# A minibinder for the nucleoid-associated protein A2478_02985

The target is the bacterial nucleoid-associated protein A2478_02985. Its site is a largely helical, hydrophobic surface, bordered by a polar loop and the C-terminal tail.

Target sequence: MFNKLKNFKELRDQAKQLQSQLSTETAEGSGAWGKVKVIMNGNQEVQSVIIEPEMLADKEKLEGALKEAINDAIKKIQRIMAMKMQQGGFSLPGM

The 66-residue starting binder: VDEEERATARMLLRLARILASIARAASSSRRAAGPLARRIARLMRKDLPDVPEEERQELTRIEREI

Modelled complex:
Amino acid sequence: MFNKLKNFKELRDQAKQLQSQLSTETAEGSGAWGKVKVIMNGNQEVQSVIIEPEMLADKEKLEGALKEAINDAIKKIQRIMAMKMQQGGFSLPGM
Amino acid sequence: VDEEERATARMLLRLARILASIARAASSSRRAAGPLARRIARLMRKDLPDVPEEERQELTRIEREI
């Protein structure tokens, strides 16, 4: 089990703490010049998707803009998390 | 009992995957996220002997590539 890690509960709590730290950071990706926006947190969970109504008129344009917004959000959240980690913002004690 | 251990393993695997993705995004991201991703992967590989084969291979790749 987790004998070398002192306590299974302790490891579980450390992992939950790291997930919580990652969740406190968000980034906004956009597509179609801001008409489609995706908000994503540091656990790479989408928090919201915001679509301007005129985008609903063309399925292919909406799909492209959403893909763009999602990929943009991923890149931005990765940069934010990398910056926070360089500043010493995240760690697991004993790891 | 074993369910709590499996839930913790799934959470750690998800964290390792997130950190590895950050590390692969750019060389500067690799310095920031790589060491922690490797630590989690090594911990899971050594201390969780019942990890399924596909997931063990993924953890080994994280240790080797990051």
């Amino acid at each position: 089990m987790f004998n070398k890690l002192k306590n299974f509960k302790e490891l579980r709590d450390q992992a939950k703490q790291l997930q919580s730290q990652l969740s406190t950071e968000t980034a906004e990706g956009s597509g179609a010049w801001g008409k489609v926006k995706v908000i994503m947190n540091g656990n790479q969970e989408v928090q919201s998707v915001i679509i301007e109504p005129e985008m609903l008129a063309d399925k292919e344009k909406l799909e492209g803009a959403l893909k763009e917004a999602i990929n943009d959000a991923i890149k931005k959240i990765q940069r934010i998390m990398a910056m926070k980690m360089q500043q010493g913002g995240f760690s697991l004690p004993g790891m | 009992v074993d369910e709590e251990e499996r839930a913790t393993a799934r959470m750690l695997l998800r964290l390792a995957r997130i950190l590895a993705s950050i590390a692969r995004a750019a060389s500067s991201s690799r310095r920031a996220a790589g060491p922690l991703a490797r630590r989690i992967a090594r911990l899971m590989r050594k201390d969780l002997p019942d990890v399924p084969e596909e997931e063990r291979q993924e953890l080994t790749r994280i240790e080797r590539e990051i």

Binder helix 1 runs from target Phe8 and Arg12, past Leu18 and the Asn43 loop, to Met81. Helix 2 meets target Met85 and the tail residues Leu92 and Met95. All structures and binding effects here are computed, not measured. Each round mutates the binder's working design, meaning the best so far, and only improvements carry forward.

## The central hydrophobic face

Round 1 puts leucine in place of Met11 and lysine in place of Leu15, which between them cover target Ala15, Lys16, Leu18 and Gln19. My read on the prediction is a probable loss in affinity. No reliable complex emerges to show which mutation is responsible.

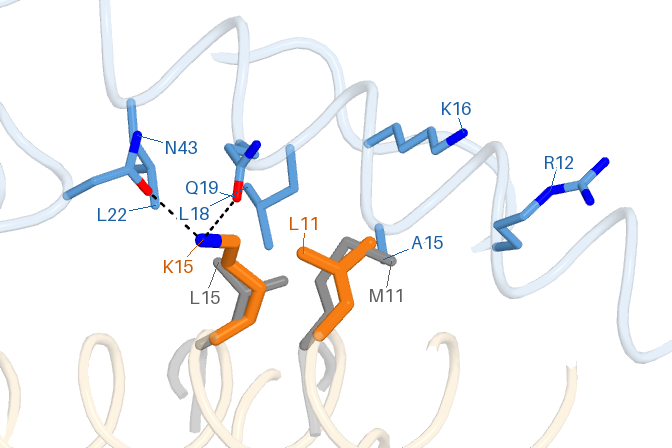
Binder Leu11 and Lys15 near target Ala15 and Gln19, with old side chains gray, new ones orange and target residues blue. In every panel, a dashed line is a polar contact in that particular model; the text follows the consensus of the predictions, so the two can differ.

Round 2 tries isoleucine in place of Leu36, which touches target Leu92, and proline in place of Leu48, which touches target Phe2. According to the prediction, the variant binds worse. Its placement is uncertain, though either the β-branched isoleucine or the rigid proline could strain the backbone.

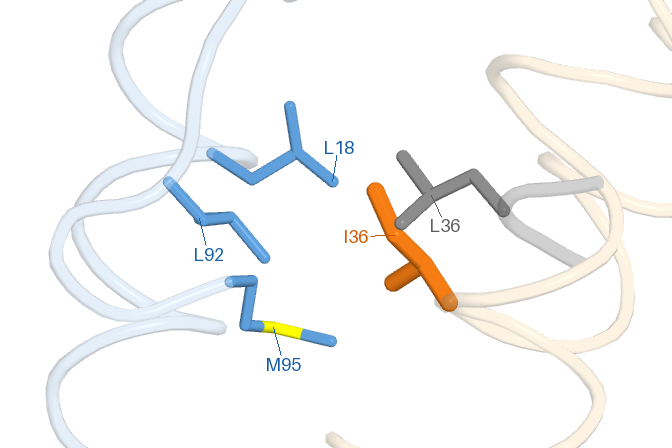
Isoleucine replacing Leu36, near target Leu92 and Met95.

Round 3 puts lysine in place of both Leu15 and Leu43, and valine in place of Ile22. The leucines lie against target Leu18 and Met95 respectively, the isoleucine against target Met81. Engineered into the working design, these mutations loosen predicted binding, leaving no dependable contacts to interpret.

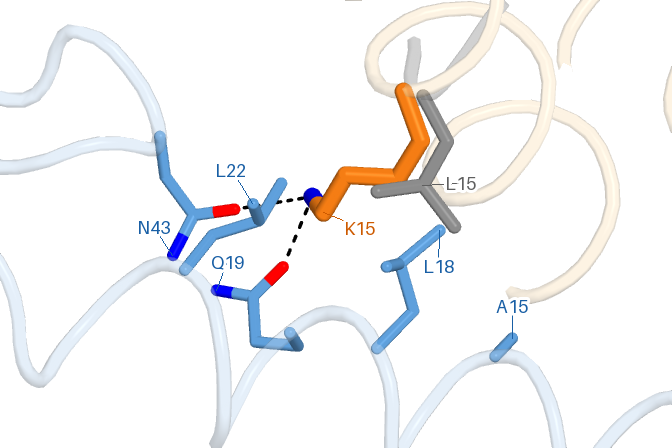
Lysine replacing Leu15, near target Leu18 and Gln19.

Round 4 tests leucine in place of Ile22, which rests on target Gln78, Met81 and Ala82, and lysine in place of Arg39, which hydrogen-bonds to the backbone of target Met95. I read the prediction as probably no real difference. Leu22 trades target Ala82 for Met85, and Lys39 keeps the contact without the bond, so gains may offset losses.

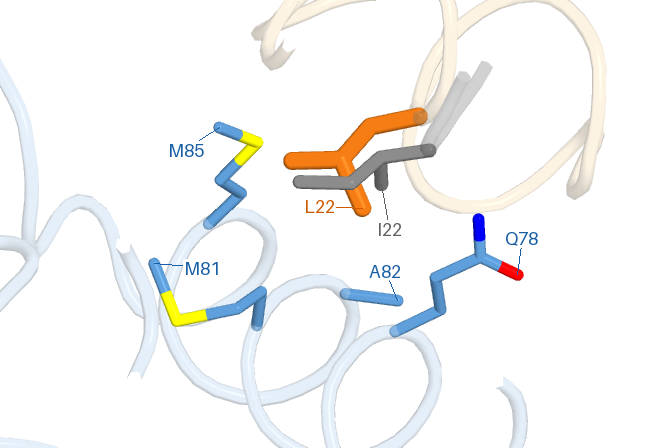
Leucine replacing Ile22, near target Met81 and Met85.

Round 5 combines valine in place of Ile22, lysine in place of Leu43 and valine in place of Asp47. Ile22 sits as before, Leu43 touches target Leu11 and Met95, and Asp47 only grazes target Met1 and Lys4. The variant is predicted to bind better and becomes the working design. Val22 and Lys43 touch less, but Val47 settles against target Asn7, Phe8 and Leu11. Swapping a carboxylate for hydrocarbon beside that oily patch plausibly helps, although it is never tested alone.

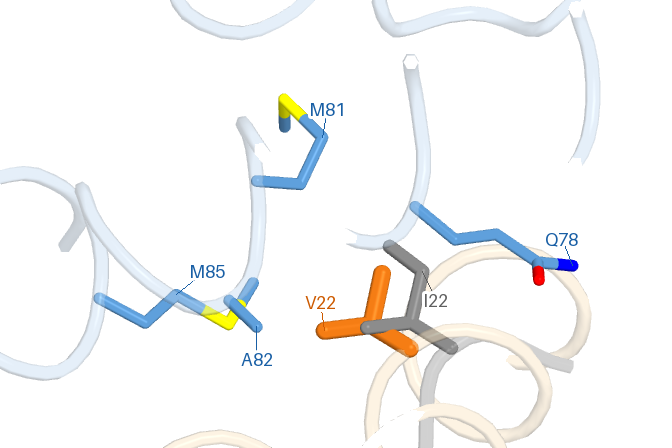
Valine replacing Ile22, near target Met81 and Ala82.

## The flanking helices and polar loop

Round 6 puts aspartate in place of Glu4, threonine in place of Leu15 and asparagine in place of Ala33, whose target partners include Arg12, Leu18 and Met85 respectively. Together they loosen modelled binding sharply, and no clear arrangement survives. All three newcomers are poorer helix formers, which may contribute.

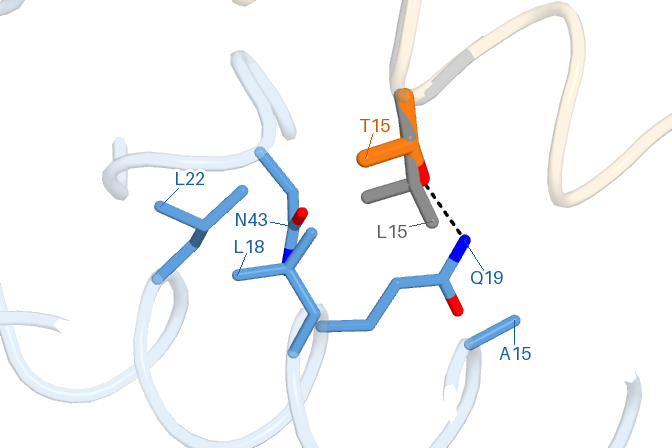
Threonine replacing Leu15, near target Ala15 and Leu18.

Round 7 has alanine in place of Ser21, isoleucine in place of Ser28 and glutamine in place of Ala32. The serines hydrogen-bond to target Gln44 and Gln86, and the alanine touches target Met85. My read is a large loss in predicted affinity. Without a trustworthy structure, crowding near target Met85 is only a guess.

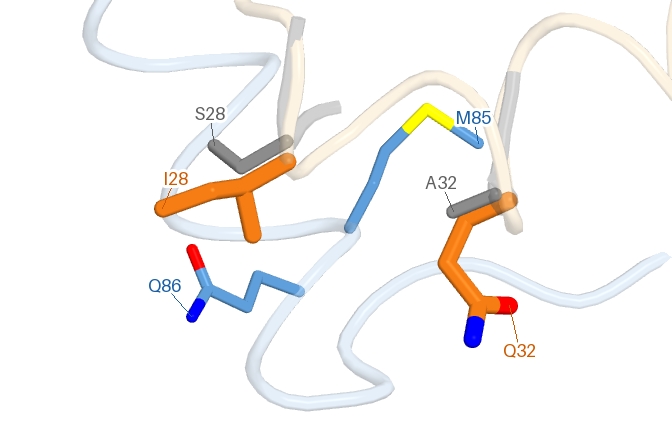
The new binder Ile28 and Gln32, near target Met85 and Gln86.

Round 8 places lysine in place of Thr8, which lies against target Phe8 and Arg12, and phenylalanine in place of Arg39, which bonds to target Met95. The prediction has this variant binding far worse, with no settled position. Lysine may repel target Arg12, and a phenyl ring cannot supply arginine's hydrogen bond.

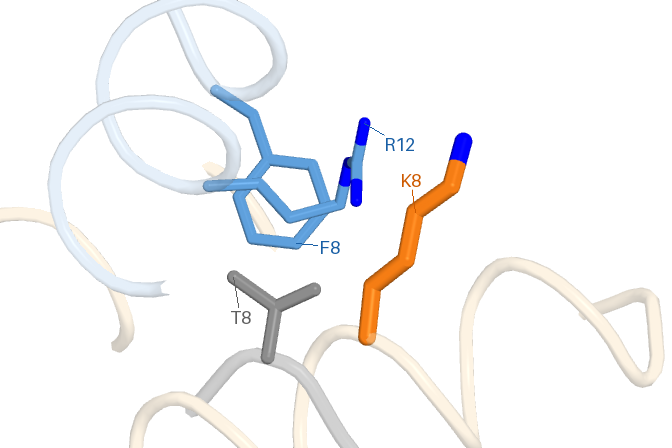
Lysine replacing Thr8, near target Phe8 and Arg12.

Round 9 tries isoleucine in place of Leu19, on target Met85, and histidine in place of Lys43, on target Met95. The pair roughly preserves predicted binding and is not kept. Each still touches its methionine, which probably explains the tie.

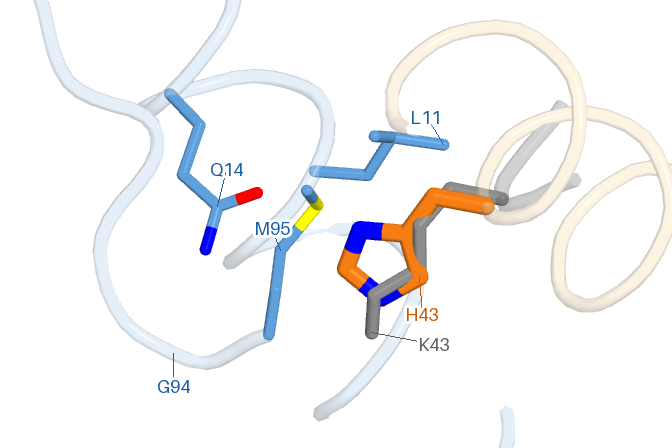
Histidine replacing Lys43, near target Gly94 and Met95.

Round 10 puts phenylalanine in place of Ile18, which touches target Leu22, Asn43 and Gln44, and glutamate in place of Ser21, which bonds to that glutamine. The computed result looks to me like a loss in affinity. Phe18 reaches target Met81 but leaves Asn43, Glu21 makes no hydrogen bond, and binder Arg14 loses its bond to the target Asn43 backbone. Tail contacts thin too, suggesting that the added bulk shifts the binder.

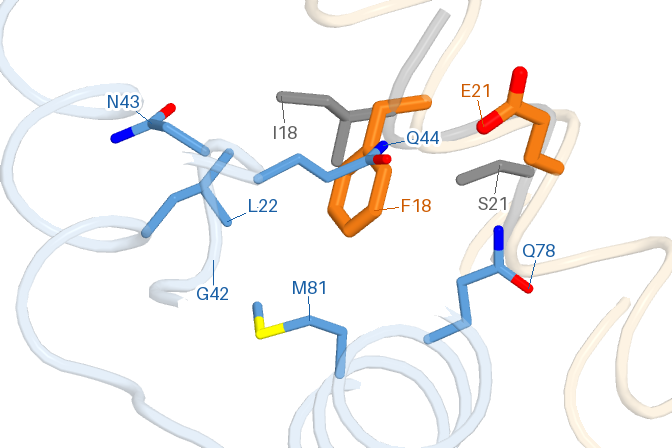
The new binder Phe18 and Glu21, near target Asn43, Gln44 and Met81.

## Around target Ala82 and Gln19

Round 11 brings aspartate in place of Glu4, glycine in place of Ser28 and alanine in place of Ser29. The originals respectively form a salt bridge with target Arg12, bond to target Gln86 and touch target Ala82. By the prediction this binds better, so all three stay. Asp4 keeps the bridge, Gly28 only brushes the glutamine, and Ala29 keeps its contact. Alanine may suit that nonpolar spot, but the contacts don't really explain the gain.

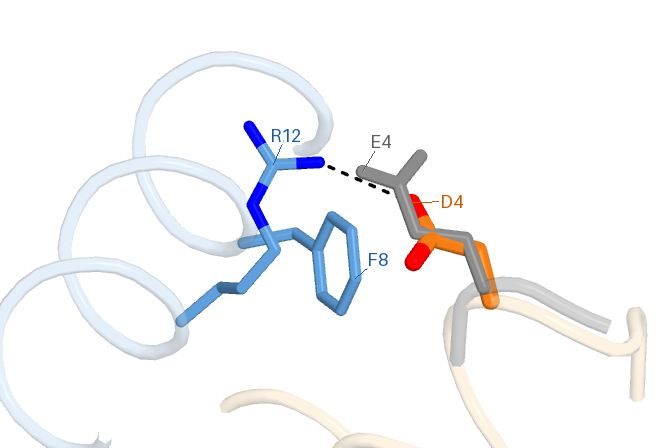
Aspartate replacing Glu4, near target Phe8 and Arg12.

Round 12 tests tyrosine in place of Ala29, on target Ala82, and glutamine in place of Ala33, on target Met85. Built into the working design, they greatly weaken predicted binding. Tyr29 moves to target Gln86, and although Gln33 still touches the methionine, binder Ala32 no longer does. Larger side chains probably hold the helices apart.

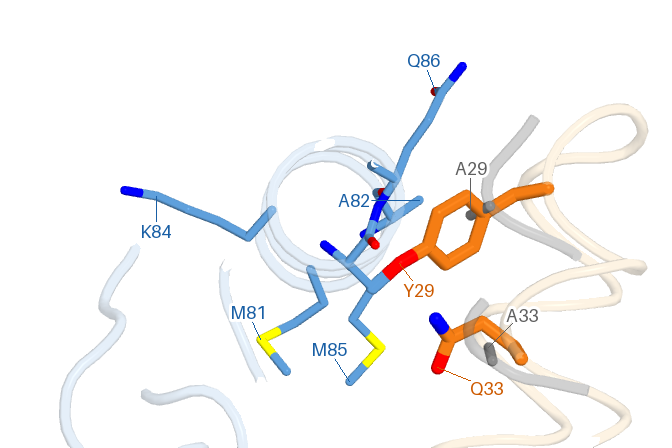
The new binder Tyr29 and Gln33, near target Ala82, Met85 and Gln86.

Round 13 puts lysine in place of Leu15, on target Ala15, Leu18 and Gln19, and alanine in place of Pro35, which has no steady partner. My read is a probable gain in modelled affinity, and both carry forward. Lys15 lies along target Leu18 and Leu22 and hydrogen-bonds to target Gln19 and Asn43, a good match for a hydrocarbon stem with a polar tip. Removing proline may also steady helix 2. The same lysine featured in the losses of rounds 1 and 3, so its value seems to depend on the surrounding sequence.

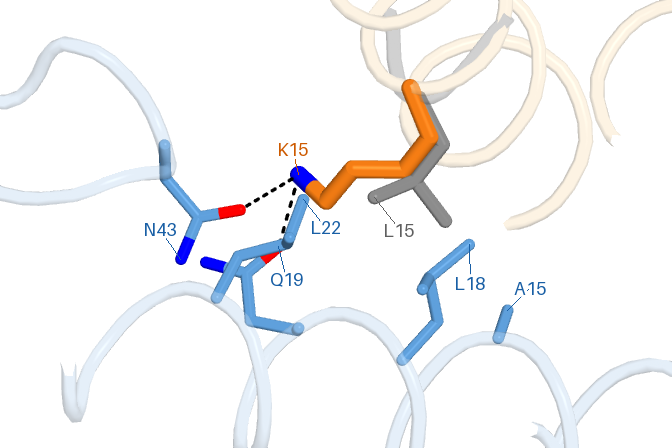
Lysine replacing Leu15, near target Gln19, Leu22 and Asn43.

Round 14 restores leucine in place of that hydrogen-bonded Lys15 and adds tryptophan in place of Ala29, on target Ala82. The variant is predicted to bind far worse, with no credible complex. Leucine cannot make lysine's bonds, and tryptophan may crowd the site, as suspected for tyrosine.

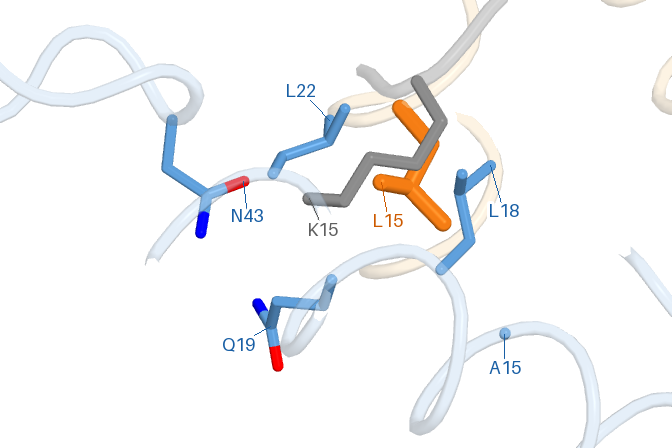
Leucine replacing Lys15, near target Gln19 and Asn43.

## The Phe8 patch, tail and loop

Round 15 has glutamate in place of Asp4, arginine in place of Glu5 and methionine in place of Ala32. Both old acids touch target Phe8, Asp4 pairs with target Arg12, and Ala32 meets target Met85. These mutations loosen computed binding severely and leave the geometry unresolved. Glu4 formed the salt bridge earlier, so I suspect the added positive charge or the bulk at 32.

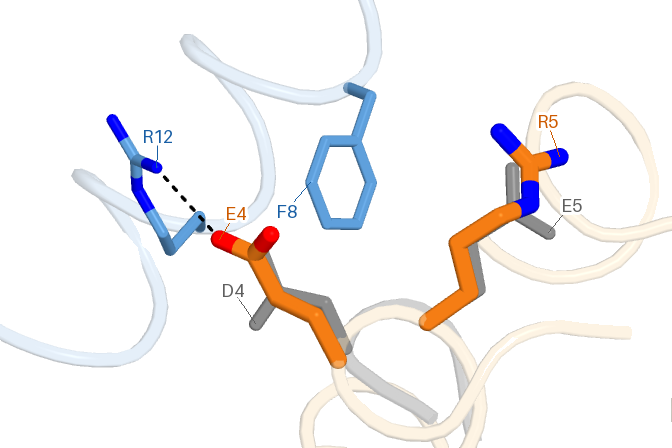
The new binder Glu4 and Arg5, near target Phe8 and Arg12.

Round 16 tries valine in place of Ala20, which has no consistent contact, and phenylalanine in place of Leu36, now touching target Met95. I read a probable gain in predicted affinity, and both are kept. Val20 stays off the interface, while Phe36 spans target Leu18, Met85, Leu92 and Met95, and binder Lys43 bonds to the backbone of target Gly94. The ring likely fills a hydrophobic hollow between helices and tail.

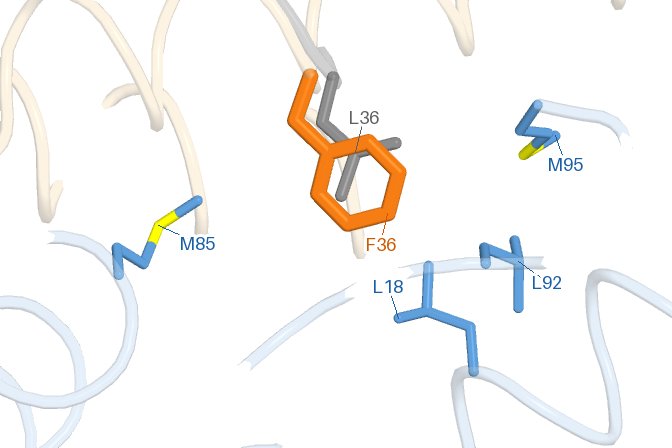
Phenylalanine replacing Leu36, among target Leu18, Met85, Leu92 and Met95.

Round 17 puts glutamate in place of Thr8, on target Phe8 and Arg12, and aspartate in place of Leu48, on target Phe8 and Leu11. According to the prediction, binding is far worse, with no convincing fit. Burying carboxylates against this hydrophobic patch is probably costly.

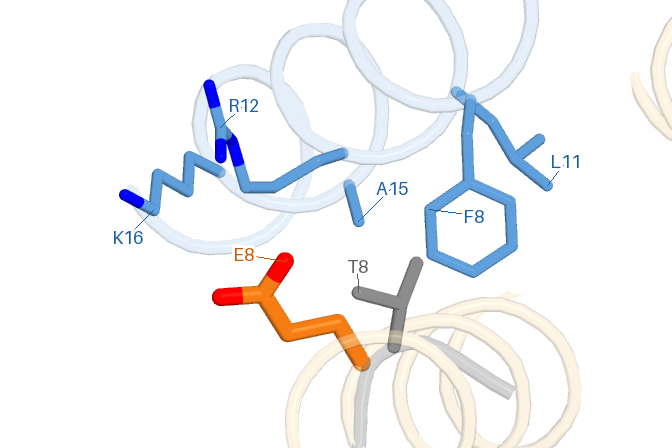
Glutamate replacing Thr8, near target Phe8, Leu11 and Arg12.

Round 18 puts leucine in place of both Met11, on target Ala15, and Phe36, in its hollow, plus isoleucine in place of Met44, which lacks a steady contact. Predicted binding is about preserved, so the working design stands. Leu11 keeps its partner, while Leu36 only skims target Met85 and Leu92. Binder Thr8 gains target Leu11, perhaps compensating, but the tie cautions against crediting phenylalanine alone for round 16.

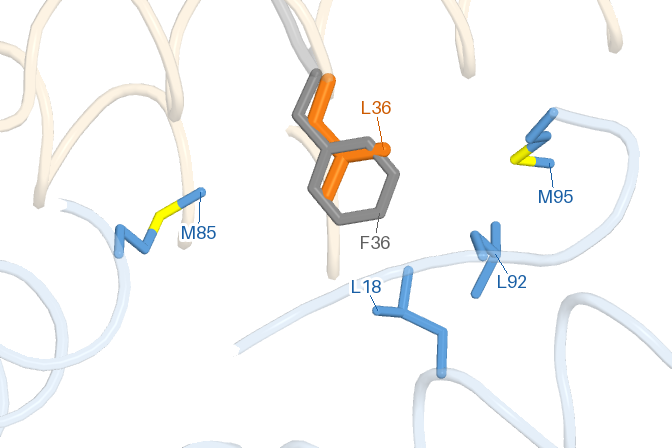
Leucine replacing Phe36, near target Met85 and Leu92.

Round 19 tests asparagine in place of Ile18, on target Asn43 and Gln44, and leucine in place of Ser21, now just brushing target Gln44 and Gln78. My read is a large loss in expected affinity. The complex is too uncertain to inspect, but lost packing at 18 or crowding at 21 could be responsible.

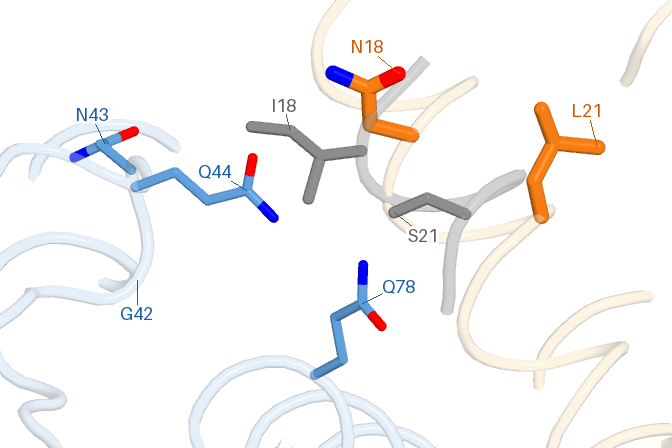
The new binder Asn18 and Leu21, near target Asn43, Gln44 and Gln78.

## The whole interface

The best design comes from round 16. It is predicted to bind far better than the start, through a confidently modelled interface.

Final sequence: VDEDERATARMLLRKARILVSVARAASGARRAAGAFARRIARKMRKVLPDVPEEERQELTRIEREI

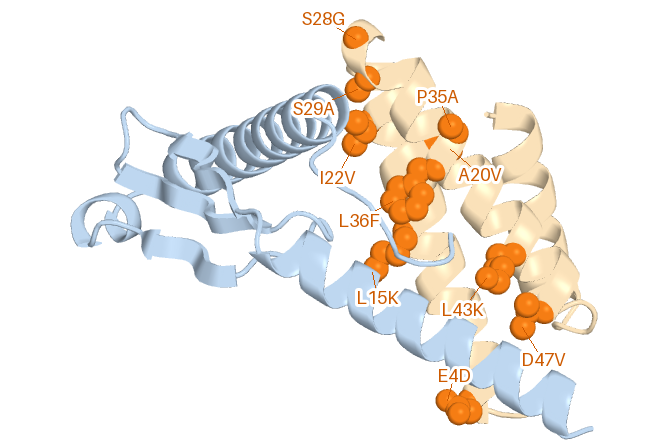
The final complex, with the target pale blue, the binder pale orange and side chains that differ from the start as orange spheres.

Because the mutations came in groups, the preferences at single positions are inferences. Along helix 1, the predictions favor an acid at 4 for target Arg12 and a compact, uncharged threonine at 8. Toward the polar loop they favor Arg14, Ile18 and a small Ser21, with lysine at 15, in this background, reaching target Gln19 and Asn43. Aliphatic residues at 19 and 22 cover target Met85 and Met81.

Along helix 2 and the following loop, they favor small residues at 28, 29, 32 and 33, and a hydrophobe at 36, where phenylalanine reaches furthest. Arg39 and Lys43 donate hydrogen bonds to the backbone of the target's tail, and nonpolar residues at 47 and 48 cover target Phe8 and Leu11. The predictions disfavor charge at 8 or 48, larger side chains at 21, and bulk where helix 2 passes target Ala82 and Gln86.